Scientist: The surface this nanobody covers on ribosomal protein eL30, from Candidatus Lokiarchaeota, combines a helical patch bearing lysines and glutamines with an aromatic patch built around two tryptophans.

The target sequence is: MSYKRGQQKLKKRKRTSAKLSFDENKEINVAVKTGKVLLGTKSVLKQLSMGDLKLLILANNAPKQVVDQIKLFNNCLETPVPIFTSKNSSWDLGAVCAKPFWVSTVGILSEGNSSILKVIK

The starting nanobody is: EVQLVESGGGLVQPGGSLRLSCAASGRTSNITNMGWYRQAPGKGRELVAGIDSGGTILGYADSVKGRFTISRDNAKNTLYLQMNSLRPEDTAVYYCAFQALRIDDLYVEEVAYWGQGTLVTVSS

The two are predicted to dock like this:
Amino acid sequence: MSYKRGQQKLKKRKRTSAKLSFDENKEINVAVKTGKVLLGTKSVLKQLSMGDLKLLILANNAPKQVVDQIKLFNNCLETPVPIFTSKNSSWDLGAVCAKPFWVSTVGILSEGNSSILKVIK
Amino acid sequence: EVQLVESGGGLVQPGGSLRLSCAASGRTSNITNMGWYRQAPGKGRELVAGIDSGGTILGYADSVKGRFTISRDNAKNTLYLQMNSLRPEDTAVYYCAFQALRIDDLYVEEVAYWGQGTLVTVSS
Repeated sequence: MSYKRGQQKLKKRKRTSAKLSFDENKEINVAVKTGKVLLGTKSVLKQLSMGDLKLLILANNAPKQVVDQIKLFNNCLETPVPIFTSKNSSWDLGAVCAKPFWVSTVGILSEGNSSILKVIK
Repeated sequence: EVQLVESGGGLVQPGGSLRLSCAASGRTSNITNMGWYRQAPGKGRELVAGIDSGGTILGYADSVKGRFTISRDNAKNTLYLQMNSLRPEDTAVYYCAFQALRIDDLYVEEVAYWGQGTLVTVSS
């Protein structure tokens, strides 16, 4: 679907390339491969109390109990960690993380070569 | 704890059909997601089809869309995979998987339960 934008003229591509290039799935995958990330609700909840998380990513179908507990723990922090709800279900988020299972919760400790932190702003 | 038993695998010719069943027993009240995985010889395990506890289909692998249908029967605690128009590349061990919520001390976690697998062979 992003392929449809390939019809732009060369001059237009230079002007819009910065806005066009963000790909949530690519950036999550790059963070998993080159950065330091936690996959899974329990590990993320434990890490919240220890600090150093830069971003929380939730699948769009994360169970209510998971979302509620993530928010509860996060709101107890002096500086809550930004929460980003992915366009992906746990099915797709697992695939994006290159795992053969569903993933509801991702914690970013270090983004590595990824631009995923741009979702915060 | 959840125990899963698959059945319905076997040998079938290309173009044929099979229906896999996965009977779940034990503590099933906290199940969130259910699905089928497969592992072909020499390959990694792949997610084939998924459905949530509310009956919403989570997805199908591209290679099986239009041919496979996931469904469930809550009264029997059974998950199904209807496989139509089978191809030799569908040959694999098929695994049933259920995901459940568990609280371990202070933390909610998502745990997965797996069946033993059932072999599907598609060969002329």

How do they meet?

Colleague: The structures and binding effects here are all computed, not measured in a laboratory. Numbering runs sequentially along each chain, without an antibody scheme. The binder's CDR3 loop covers the helical patch around target Lys42 and Gln69, while its framework and all three CDRs share the patch around target Trp91 and Trp102.

Scientist: Take the best design so far as the baseline. What does the binder mutation L106N do?

Colleague: Predicted affinity is lower. Leucine and asparagine at this CDR3 position both hydrogen-bond to target Gln69 through the backbone. Nearby, binder Val108 gains target Gln65, but binder Tyr107 loses target Lys46, which may be the cost.

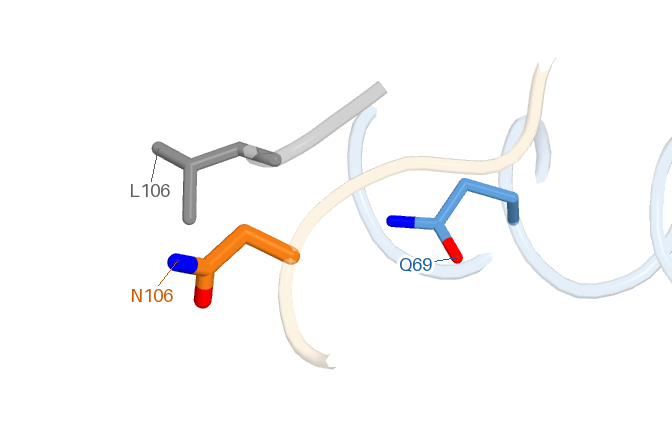
L106N beside target Gln69, with the old side chain gray, the new one orange and the target blue. The close-ups each come from a single predicted structure, whose polar contacts are dashed; the discussion ignores those that don't recur across predictions.

Scientist: And L106G?

Colleague: Predicted affinity is higher, so Gly106 enters the baseline. The backbone bond to target Gln69 is unchanged, so contacts don't explain the gain. Glycine may let the loop bend more comfortably.

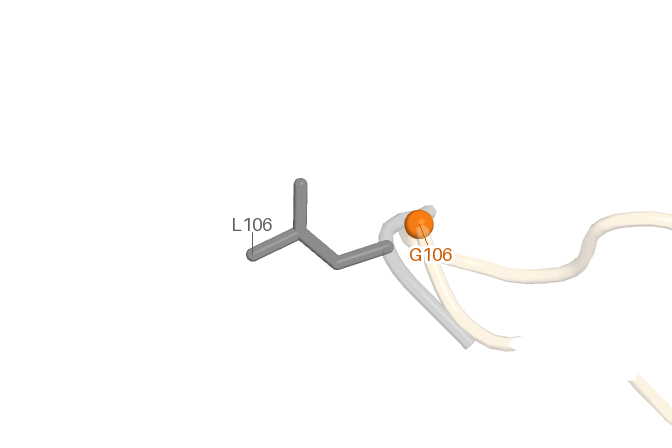
A close-up of binder mutation L106G.

Scientist: What about T32I, Q99E and V108L together?

Colleague: This candidate has higher predicted affinity, and all three are kept. In CDR1, Ile32 still rests against target Pro63, and in CDR3, Glu99 still meets target Trp102. Binder Leu108 keeps valine's contact with Val66 and backbone bond to Gln69, shifts packing from Gln69 to Gln65, and adds a backbone-to-backbone hydrogen bond with target Lys42. Binder Glu110 trades its bond to target Ser104 for one to the Thr41 backbone. No single mutation can take the credit.

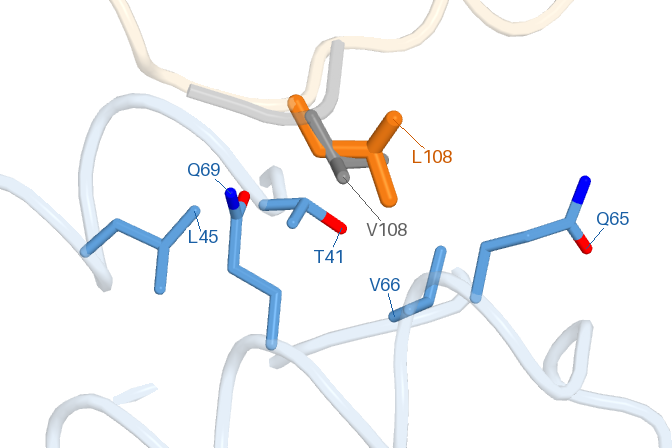
V108L among target Thr41, Leu45, Gln65, Val66 and Gln69.

Scientist: How does G59V fare in CDR2?

Colleague: It lowers predicted affinity. Glycine only grazes target Trp91, whereas valine presses against it. However, binder Leu58 loses both target tryptophans and framework Leu47 loses Trp102, so the added bulk seems to displace useful neighbours.

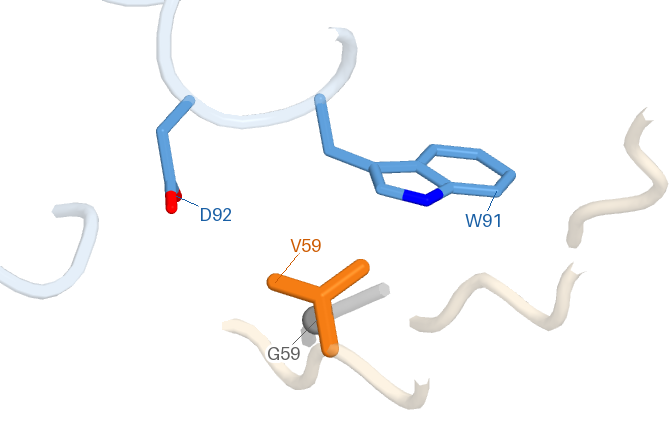
G59V near target Trp91 and Asp92.

Scientist: What happens with G50L?

Colleague: Predicted affinity comes out lower. This CDR2 leucine reaches both target tryptophans, which glycine hardly meets, and binder Glu99 gains a hydrogen bond to Trp102. Yet binder Leu58 loses both rings, suggesting that the leucines compete for space.

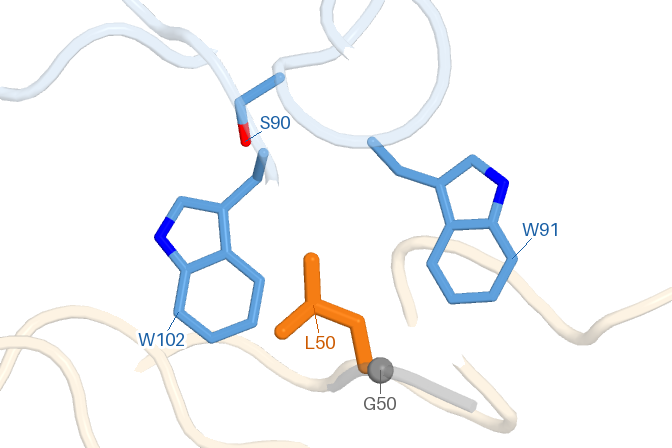
G50L with target Ser90, Trp91 and Trp102.

Scientist: And Y107F in CDR3?

Colleague: Predicted affinity is about the same, and tyrosine stays. Either ring lies against target Lys42, Leu45, Lys46 and Phe73. Lysine's long hydrocarbon stem can support a ring, and the hydroxyl appears to add little.

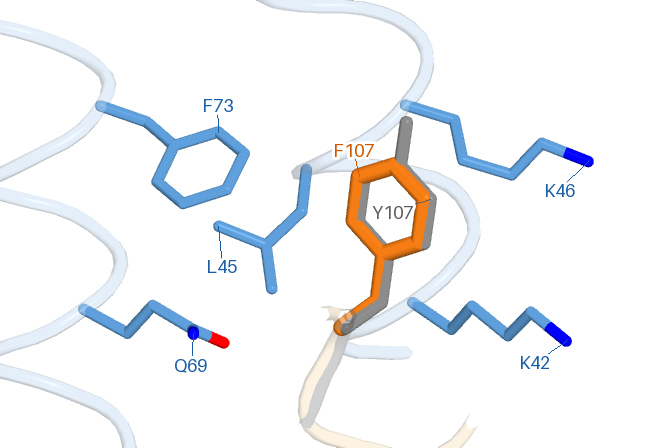
Y107F with target Lys42, Leu45, Lys46, Gln69 and Phe73.

Scientist: What does G106E give?

Colleague: Lower predicted affinity. Glutamate keeps the backbone bond to target Gln69 and finds no new partner. The contacts offer no explanation, though a loop that prefers glycine's flexibility would fit all the variants here.

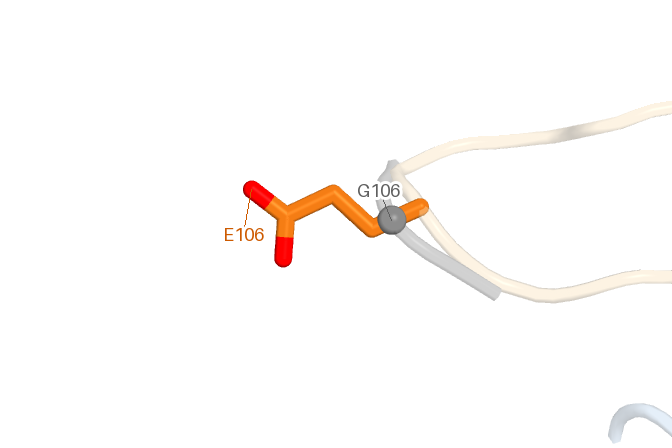
A close-up of binder mutation G106E.

Scientist: How about G35V in CDR1?

Colleague: That candidate's predicted affinity is lower. Valine turns a glancing contact with target Trp102 into packing, and binder Glu99 gains a hydrogen bond to that residue. Binder Leu58 loses the same ring, which may outweigh both additions.

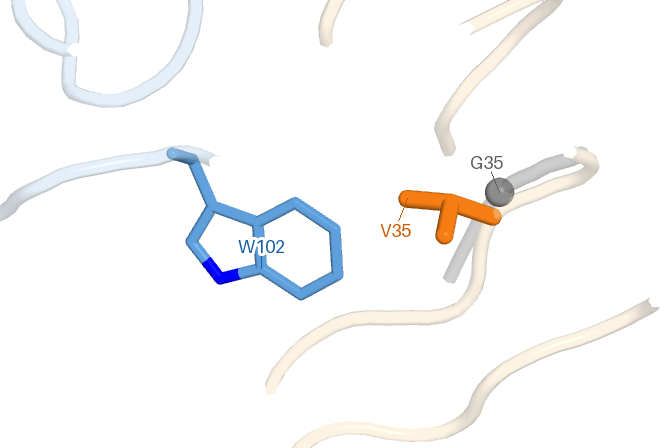
G35V beside target Trp102.

Scientist: Suppose L58I, D104N and Y107G are combined?

Colleague: Together they lower predicted affinity. Binder Ile58 keeps target Trp91 but loses Trp102. In CDR3, neutral Asn104 gives up aspartate's salt bridge to target Lys42, and Gly107 loses all the ring's packing on the helical patch. Binder Leu108 also loses its backbone bond to Gln69. Any of these could matter, and their effects can't be separated.

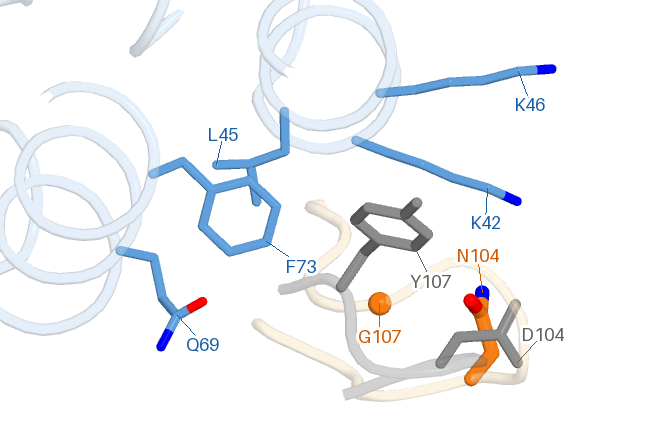
Y107G and D104N with target Lys42, Leu45, Lys46, Gln69 and Phe73.

Scientist: What about A112L in CDR3?

Colleague: Predicted affinity is higher, and Leu112 joins the baseline. Alanine has no lasting target contact, while leucine reaches Trp102, whose broad ring suits a nonpolar partner. Framework Tyr37 loses that ring, and binder Leu108 gains target Thr41 while losing its backbone bond to Gln69. Binder Leu58 keeps its contacts, so Leu112 plausibly fills available space.

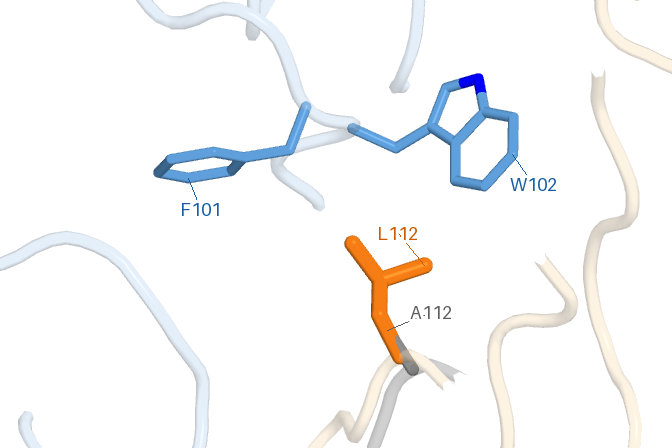
A112L beside target Phe101 and Trp102.

Scientist: On that baseline, what does G59F do?

Colleague: Predicted affinity is far lower. Unlike glycine, phenylalanine sits against target Trp91 and Asp92, but binder Leu58 loses Trp91 and Leu47 loses Trp102. Binder Tyr37 also switches its hydrogen bond from the target's Pro100 backbone to Trp102. The large ring apparently forces this side of the interface to rearrange.

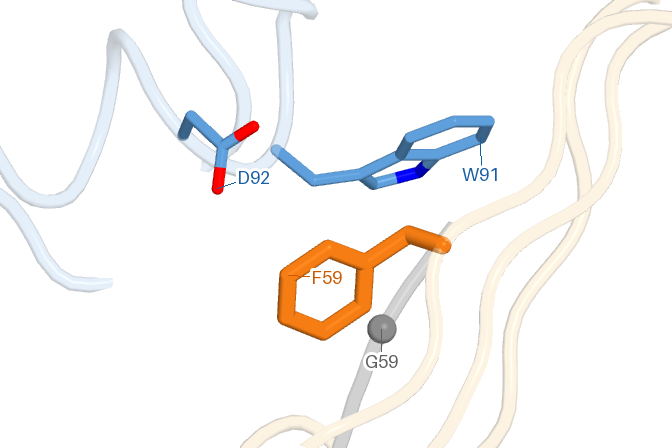
G59F near target Trp91 and Asp92.

Scientist: And I32S, M34L and G35A, all in CDR1?

Colleague: They give far lower predicted affinity. Small, polar Ser32 loses isoleucine's contact with target Pro63. Leu34, like methionine, only skims target Trp102. Ala35 settles against that ring, while binder Leu112 loses it. Lost nonpolar packing is a plausible cause, but no mutation is isolated.

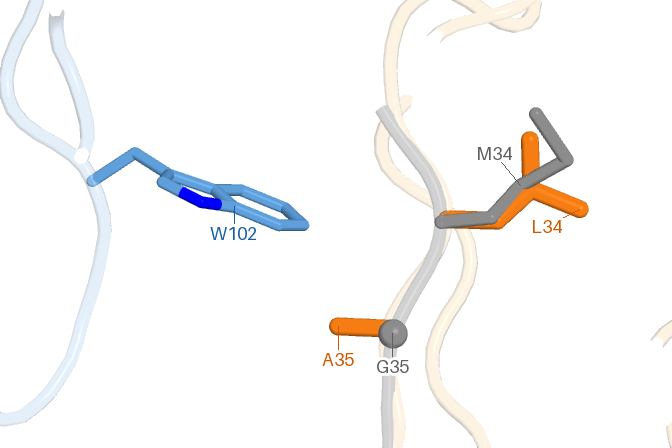
G35A and M34L beside target Trp102.

Scientist: How does Y107F do on the current baseline?

Colleague: Predicted affinity is again essentially unchanged, so Tyr107 remains. Phenylalanine keeps the same partners on the helical patch, reinforcing the idea that the ring does the work.

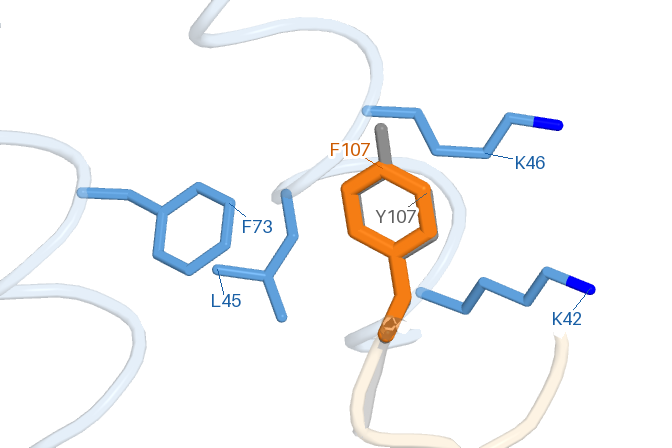
Y107F with target Lys42, Leu45, Lys46 and Phe73.

Scientist: What about G50V?

Colleague: Predicted affinity is lower than the baseline's. Valine engages both target tryptophans, and binder Tyr37, Leu47 and Glu99 gain contacts. But binder Leu58 loses both rings, just as with G50L, so even valine seems too bulky here.

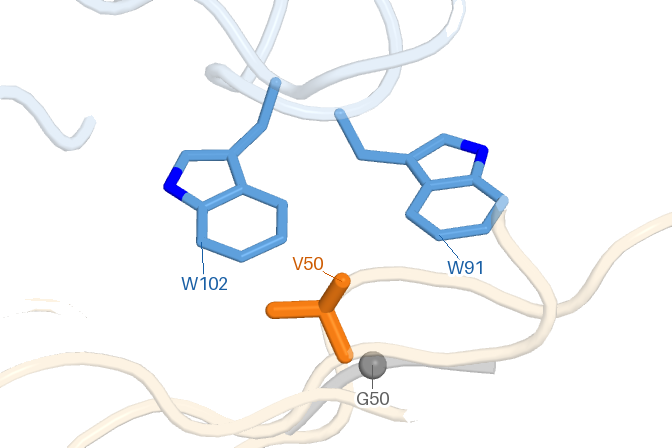
G50V with target Trp91 and Trp102.

Scientist: And L58F?

Colleague: It has lower predicted affinity, so leucine stays. Both side chains contact target Trp91 and Trp102 from CDR2, which leaves the difference unexplained. A flat, rigid ring may fit less well.

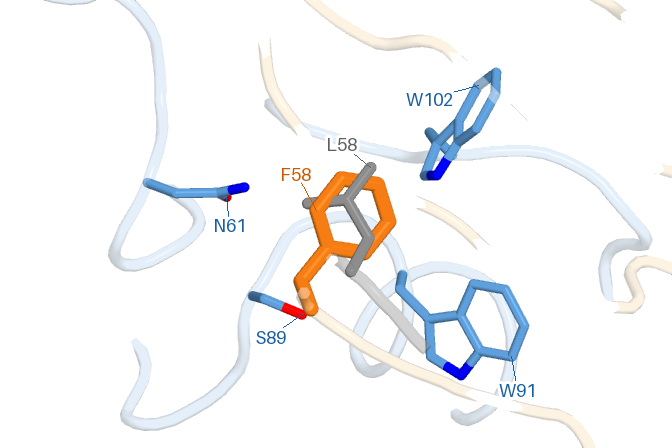
L58F with target Asn61, Ser89, Trp91 and Trp102.

Scientist: Which design is best overall?

Colleague: The one carrying T32I, Q99E, L106G, V108L and A112L. Its predicted affinity is far higher than the starting nanobody's, and its interface is modelled with confidence.

Its sequence is: EVQLVESGGGLVQPGGSLRLSCAASGRTSNIINMGWYRQAPGKGRELVAGIDSGGTILGYADSVKGRFTISRDNAKNTLYLQMNSLRPEDTAVYYCAFEALRIDDGYLEEVLYWGQGTLVTVSS

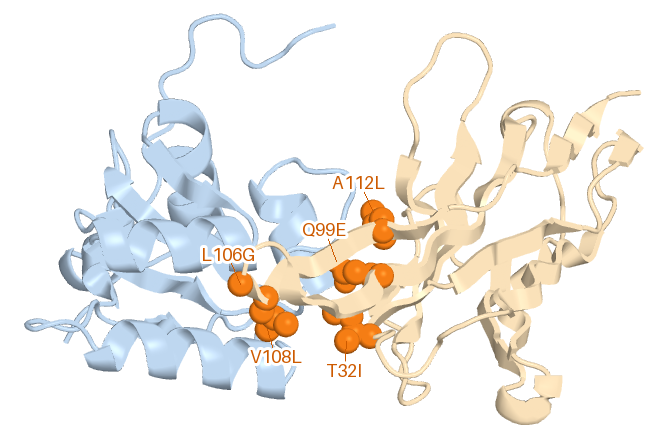
The whole final complex, with the target pale blue, the binder pale orange and side chains that differ from the start as orange spheres.

Scientist: So what does this target want from a binder?

Colleague: On the aromatic patch, the predictions favor leucines: binder Leu47 and Leu58 against both tryptophans, and Leu112 against Trp102. Binder Asn33 and Glu99 also meet Trp102, while Tyr37 bonds to the target's Pro100 backbone.

On the helical patch, they favor an aromatic ring at binder position 107, with or without a hydroxyl, and glycine at 106. The best design also places nonpolar Ile32, Leu101 and Leu108 along the target stretch from Pro63 to Gln69, pairs acidic Asp104 with target Lys42, and hydrogen-bonds Glu110 to target Thr41, although none of these is tested alone.

The predictions argue against enlarging binder Gly35, Gly50 or Gly59. Each single mutation there gains tryptophan contact at the expense of Leu58. Added bulk appears to pay where it reaches the target and leaves that leucine's packing intact.